# Binding beside a tryptophan on an NTF2 family protein

A tryptophan, with the largest of all side chains, marks this site on a nuclear transport factor 2 (NTF2) family protein from Longimicrobium sp. The surrounding strands and loops mix aromatic and polar residues with several arginines. The binder is a 78-residue minibinder.

Target sequence: MTRILLILLALAVTAPADARAQAAAEDSVRAVVVQMFDAMRTRDSASLRSLFTADARLQTAVVRRDGTPSLTTEPVDSFVHAVGAPSEVVWDERVDAWHVRIDGPLAVATVDYSFYAGPQFSHCGIDAFQLFRGTDGWKIFQLTDTRRRTGCPVQPGSSPP

Starting binder: DEELTMYPYMFPIGNDDDDYYYGVFLEFKLPDGTVLLASYEVEDEEDVPEASTMTYEEMEELLEELEEEYDAVFYLVR

The predicted pose of the binder on its target:
Amino acid sequence: MTRILLILLALAVTAPADARAQAAAEDSVRAVVVQMFDAMRTRDSASLRSLFTADARLQTAVVRRDGTPSLTTEPVDSFVHAVGAPSEVVWDERVDAWHVRIDGPLAVATVDYSFYAGPQFSHCGIDAFQLFRGTDGWKIFQLTDTRRRTGCPVQPGSSPP
Amino acid sequence: DEELTMYPYMFPIGNDDDDYYYGVFLEFKLPDGTVLLASYEVEDEEDVPEASTMTYEEMEELLEELEEEYDAVFYLVR
Repeated sequence: MTRILLILLALAVTAPADARAQAAAEDSVRAVVVQMFDAMRTRDSASLRSLFTADARLQTAVVRRDGTPSLTTEPVDSFVHAVGAPSEVVWDERVDAWHVRIDGPLAVATVDYSFYAGPQFSHCGIDAFQLFRGTDGWKIFQLTDTRRRTGCPVQPGSSPP
Repeated sequence: DEELTMYPYMFPIGNDDDDYYYGVFLEFKLPDGTVLLASYEVEDEEDVPEASTMTYEEMEELLEELEEEYDAVFYLVR
């Protein structure tokens, strides 16, 4: 009687282990990205730096006014120092859309974002992340962004430019 | 003689290494704790003011210049 009930209860919670593991992994990847945006909002440079691998690469991909594509590289420590600089202005990166793919120790995440400096809209674009799952969890080893002021979504509560 | 601080923040829209434009925020911290933000755009990095201290009169002159030359918008952060 009691053994049969325990078996039935165990079967009732048998959602496929692969599906639960995948969902948990995706949640963990999104959490790293959210932690990056939270560290930017709070100017927590130590927390921000901890989310990146030691040799992480930051790049910006843009189209210049003459139509020429360009790709630049910034040191992670430059970004970290900028975030930690004294300021009363909140750097508020807001997510408009997510896409996450995971294959073993690799995650690829994209974020459509809108960036605000305090009350002022600055720009929008896409953040493209690559993360590696090491013994210490997911860390960002590549982040490439785009930045534009055209074709941006309308944000609830945003100030007009 | 009370002075306030001004800090520039610059976000290249386009490529940092190329002749593109920059979104600029100037953060003014007044002695009474008031924080004012000036928001505008420049084509040249050289036109972004350096961090400095200034008098209230100097800030007002700068804000007038930013409004006239760059159509800057001003926000009270707090």

Every structure and outcome here is a computed prediction, untested by experiment. Each candidate is built from the best design so far, called the reference, and compared with it.

## The binder's first two strands and nearby loops

What does Y9->R + D17->E + D18->F do to the starting binder? It is predicted to weaken binding. In the reference, Y9 on the first strand rests against the target's W91, while loop residues D17 and D18 make no lasting contact. The candidate cannot be placed reliably on the target. Losing the aromatic pairing is a plausible cause, but the three changes cannot be separated.

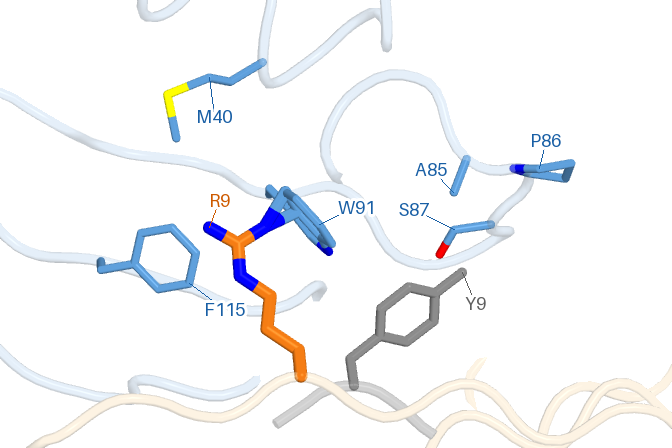
Y9->R near the target's W91 and F115, with the old side chain gray, the new one orange and target residues blue. These views use one predicted model apiece and draw its polar contacts as dashes; the text goes by what most predictions agree on, which may be fewer bonds.

How does G23->I, on the second strand, fare? Predicted binding is greatly improved. Glycine only grazes the target's R149, whereas isoleucine lies against both R149 and S122. New hydrogen bonds also run from binder D18 to target R149 and T150, and from binder Y21 to R149, although binder E27 loses one to the target's V89 backbone. The branched side chain probably fills a gap, and it suits a strand better than glycine does. This candidate becomes the reference.

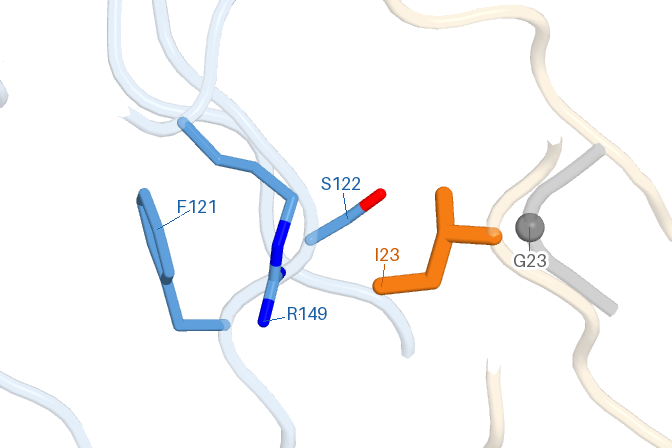
G23->I beside the target's S122 and R149.

What about G14->F, in the loop after the first strand? This change is predicted to be very harmful. The backbone of G14 hydrogen-bonds to the backbones of the target's V63 and R147. With phenylalanine, the binder sits differently and the ring meets target S122 and R149 instead. Such close backbone pairing probably leaves little room for a side chain.

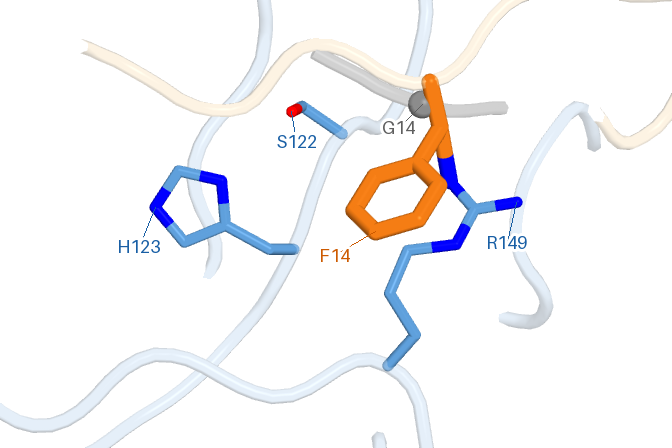
G14->F with the target's S122, H123 and R149, the old binder overlaid on the new pose.

Where does F11->Y + E27->V + E43->S lead? It is predicted to impair binding severely. In the reference, F11 nestles among the target's W91, F115 and H123. E27 hydrogen-bonds to target S87 and the E88 backbone, and E43 uses its own backbone to bond to target R65. The candidate has no dependable pose. A hydroxyl may fit poorly among the rings, and valine cannot make glutamate's side-chain bonds, but no single change can be blamed.

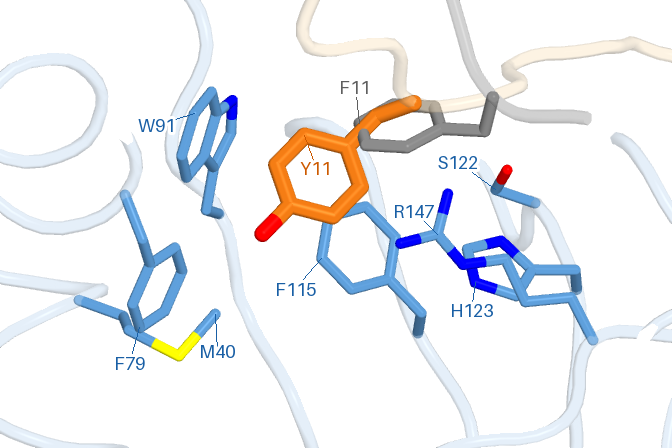
F11->Y among the target's W91, F115 and H123.

What comes of N15->E + E43->K + V77->P? Predicted binding is sharply reduced. Binder residue 15 moves from light contact with the target's V63, R147 and R148 to lie against R64 and R65, while residue 77 stays peripheral. K43 brings a positive charge close to target R65. Binder Y75 gains a hydrogen bond to the target's A117 backbone, but D18 loses its bonds to R149 and T150, and Y20 its bond to R65. Repulsion may contribute, though the lysine is not tested alone.

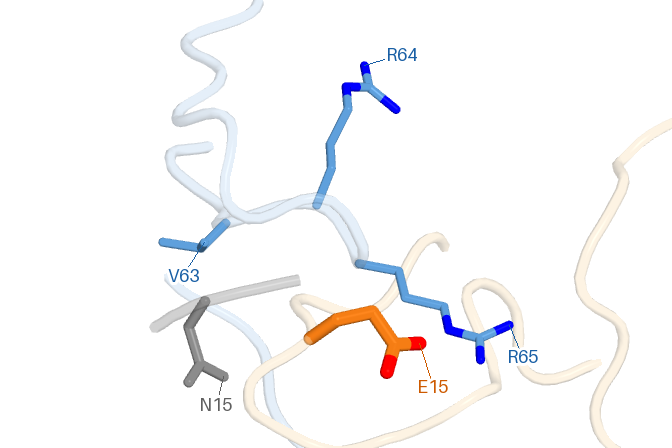
N15->E near the target's V63, R64 and R65, the old binder overlaid on the new pose.

## The first strand and the loop that follows

What happens with P12->E, within the first strand? It is predicted to strengthen binding. Proline leans on the target's R147, whereas glutamate lies against V62 and forms a salt bridge with R64. Binder Y20 gives up its backbone bond to target R65. The acid suits this arginine-rich edge, and replacing proline restores a backbone NH, which may help the strand. E12 joins I23 in the reference.

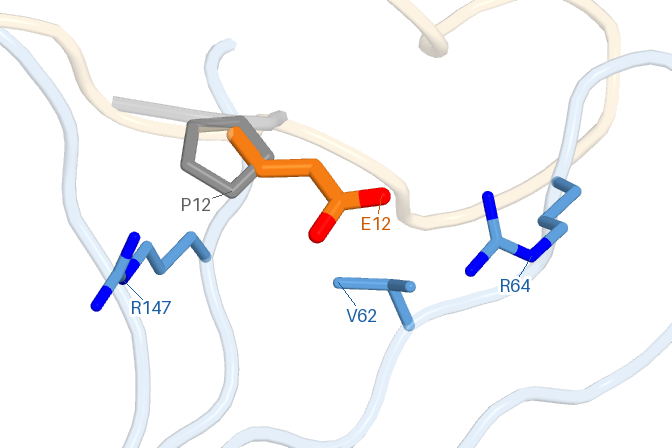
P12->E with the target's V62, R64 and R147.

And F11->P, one position earlier? The change is predicted to weaken binding drastically. Phenylalanine's contacts with the target's W91, F115 and H123 give way to a complex with no trustworthy arrangement. Proline removes the aromatic ring and also disrupts strand geometry, so either effect could be responsible.

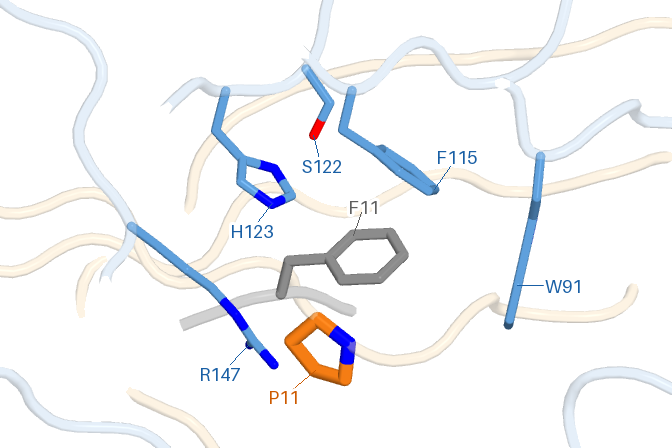
F11->P near the target's W91, F115 and H123, the variant overlaid on the earlier pose.

How does the loop take Y20->F? Predicted binding is reduced. Both rings lie along the target's R64 and R65, but only tyrosine has the hydroxyl to hydrogen-bond with R64. Binder Y21 also loses its hold on target R149. Binder E41 gains contact with R149, and E43 trades its backbone bond to R65 for a salt bridge. The hydroxyl seems to help position the loop in this reference.

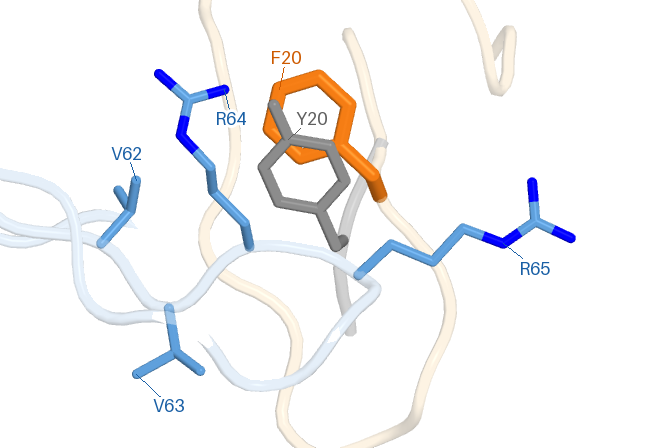
Y20->F beside the target's R64 and R65.

What is the effect of E12->R + G14->D + D44->E? Together they are predicted to be highly harmful. In the reference, E12 and D44 form salt bridges with the target's R64 and R65, respectively, and G14 pairs with the target backbone. No convincing pose emerges for the candidate. Reversing a charge beside R64 and crowding the glycine position are both likely problems, while the effect of lengthening residue 44 is unknown.

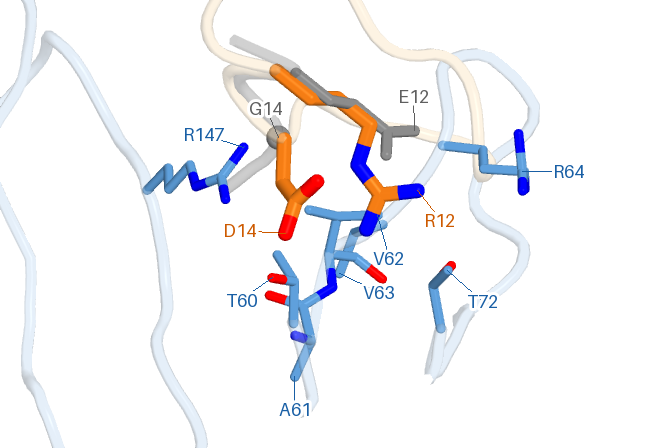
G14->D and E12->R near the target's V63, R64 and R147, the variant overlaid on the earlier pose.

What does I13->Q do on the first strand? It is predicted to impair binding greatly. Isoleucine fits against the target's H123, R147, R148 and R149, but with glutamine the binder's placement becomes uncertain. Arginine has a hydrocarbon stem beneath its charged tip, so this patch may favor a nonpolar partner despite its charge.

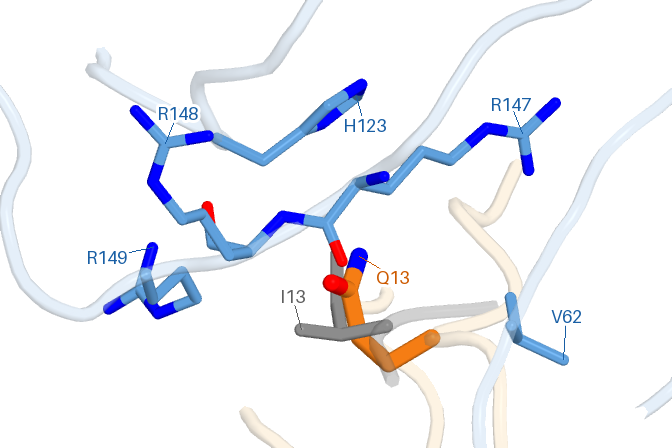
I13->Q near the target's H123 and R147 to R149, the variant overlaid on the earlier pose.

## The second strand

How does E27->H turn out? Predicted binding is much reduced. Glutamate touches the target's S87 and V89 and hydrogen-bonds to S87 and the E88 backbone. Histidine instead meets the target's D77 and H81, bonding to the latter, as the binder adopts another pose. The long, flexible acid probably helps anchor the binder to that target loop in a way the ring cannot.

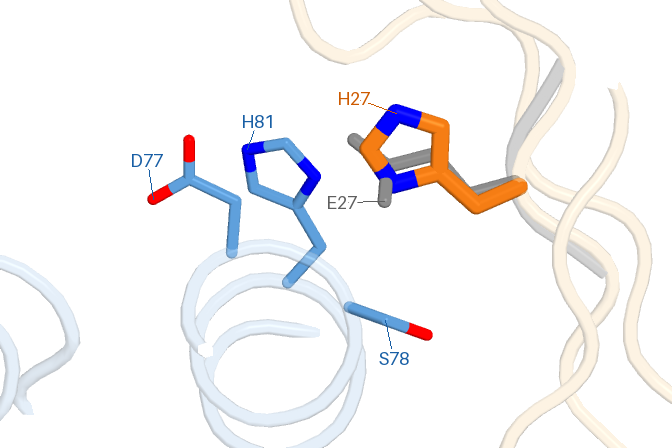
E27->H with the target's D77 and H81, the old binder overlaid on the new pose.

What follows from I23->Y + E27->S + D44->W? This candidate is predicted to weaken binding considerably. The binder shifts, and Y23 keeps none of isoleucine's contact with the target's S122 and R149. S27 bonds to target H81 instead of S87, and W44 rests on target R65 without the former salt bridge. The drift toward H81 echoes the histidine candidate, which suggests that losing E27 matters, though the two bulky additions may also contribute.

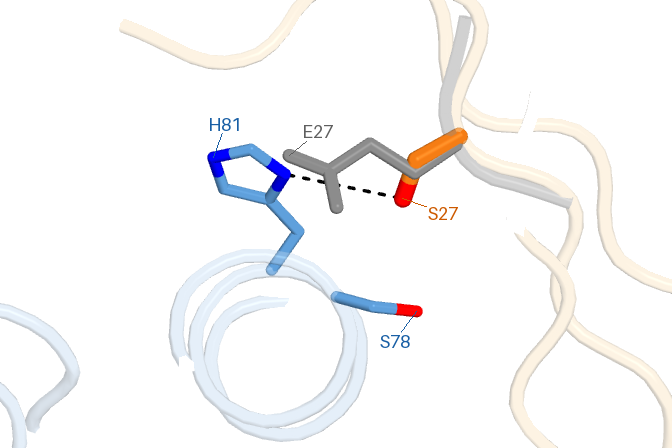
E27->S near the target's S78 and H81, the old binder overlaid on the new pose.

## Around the target's R65 and Q120

What does Y20->K bring? It is predicted to be harmful. Tyrosine lies along the target's R64 and R65, while lysine finds no stable partner. Binder Y21 moves from target R149 to R65, and binder N15 gains a backbone bond to target V63. A positive side chain is probably a poor match for two arginines, whose flat ends can stack against a ring.

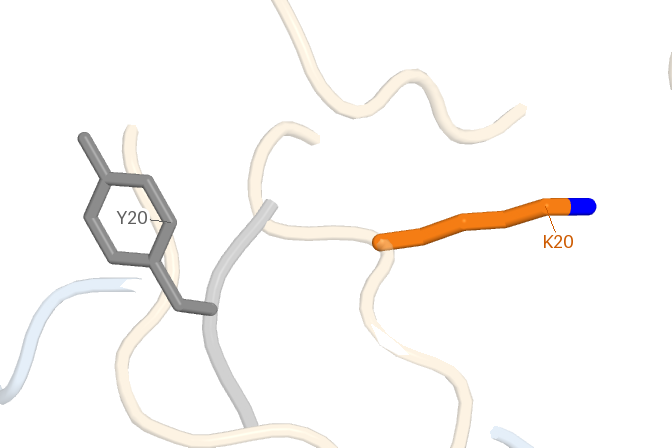
Y20->K, the old binder overlaid on the new pose, with no target residue near enough to draw.

How do I13->L + D19->P + Y75->T perform together? They are predicted to improve binding. L13 keeps the nonpolar contact with the target's H123, R147 and R149, though not R148. D19 only brushes target T150, whereas P19 sits against R65. T75, on the fifth strand, retains tyrosine's contact with target P119 and Q120, including the hydrogen bond to Q120.

Elsewhere, binder Y20 gains a backbone bond to target V63, and binder L37 one to Q120. Hydrogen bonds from binder Y9, Y20 and Y21 to target S87, R64 and R149, respectively, disappear. This comparison alone cannot divide the credit, and all three changes enter the reference.

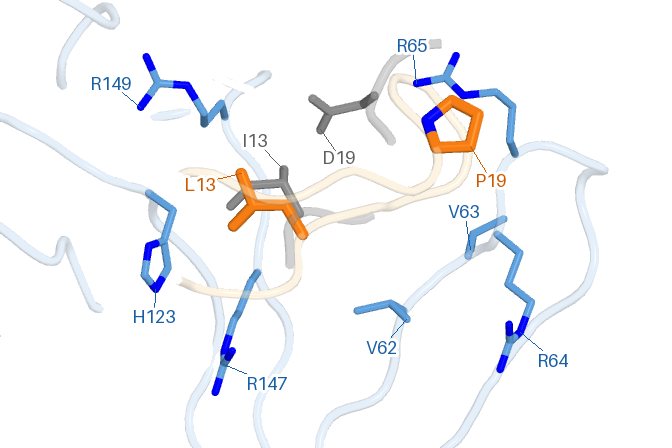
I13->L and D19->P with the target's R65, H123, R147 and R149.

What if P19->D restores the earlier loop residue? Predicted binding is reduced. Aspartate only skims the target's R65, where proline rests firmly. Binder G14 loses its backbone bond to target V63 as N15 gains one, and L13 loses contact with target R147. This reversal isolates proline as helpful in this design, perhaps because it stiffens the loop, so P19 stays.

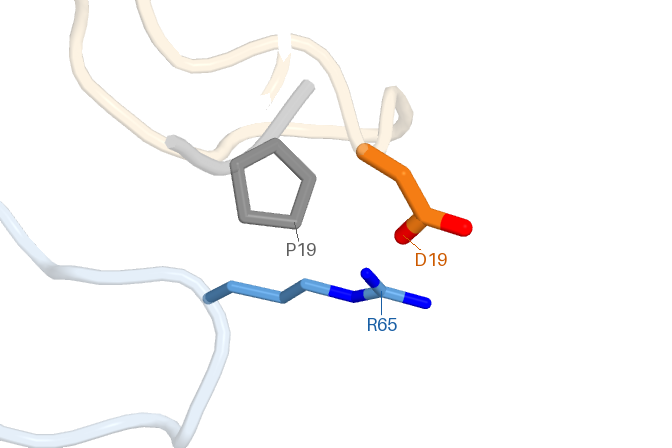
P19->D beside the target's R65, the old binder overlaid on the new pose.

What results from Y21->W + F25->L + K29->W, all on the second strand? The set is predicted to impair binding heavily. In the reference, Y21 lies against the target's R149, and F25 covers A117, Q120 and S122. K29 touches target E88 and hydrogen-bonds to the P86 backbone. The candidate has no reliable placement. Added bulk, a lost ring and a lost positive charge near E88 are all possible causes.

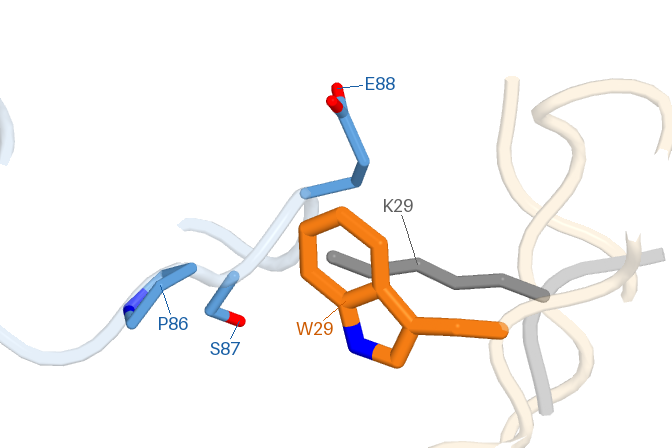
K29->W near the target's P86, S87 and E88.

## What this target wants from a binder

The best design carries P12->E + I13->L + D19->P + G23->I + Y75->T. Its modelled interface is confident, and predicted binding is greatly improved over the start.

Final binder: DEELTMYPYMFELGNDDDPYYYIVFLEFKLPDGTVLLASYEVEDEEDVPEASTMTYEEMEELLEELEEEYDAVFTLVR

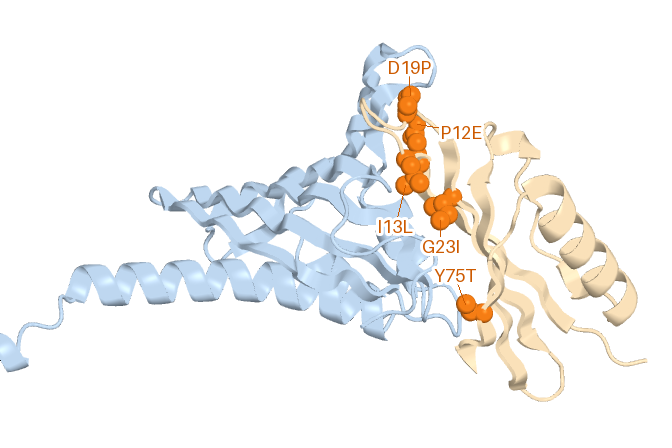
The final complex, target pale blue and binder pale orange, with side chains that differ from the start as orange spheres.

The predictions favor nonpolar side chains at the center: binder F11, with Y9 nearby, against the target's W91, leucine or isoleucine at 13 against H123 and the arginine stems, and I23 against S122 and R149. Binder F25 and L37 cover target A117 and Q120, though neither is tested alone.

Along the target's V62 to R65, they favor glutamate at binder position 12, glycine at 14 for backbone pairing, proline at 19 and tyrosine at 20. The final model shows neither E12's salt bridge nor Y20's hydrogen bond to R64, so those particular bonds may be dispensable. On the other side, binder E27 holds the target's S87 to V89 loop, and the small T75 suffices for a hydrogen bond to Q120.

The predictions argue against proline at binder positions 11 and 12, glutamine at 13, bulk at 14, an empty space at 23 and replacing E27. They also disfavor new positive charges facing the target's R64 and R65, most directly at binder position 20.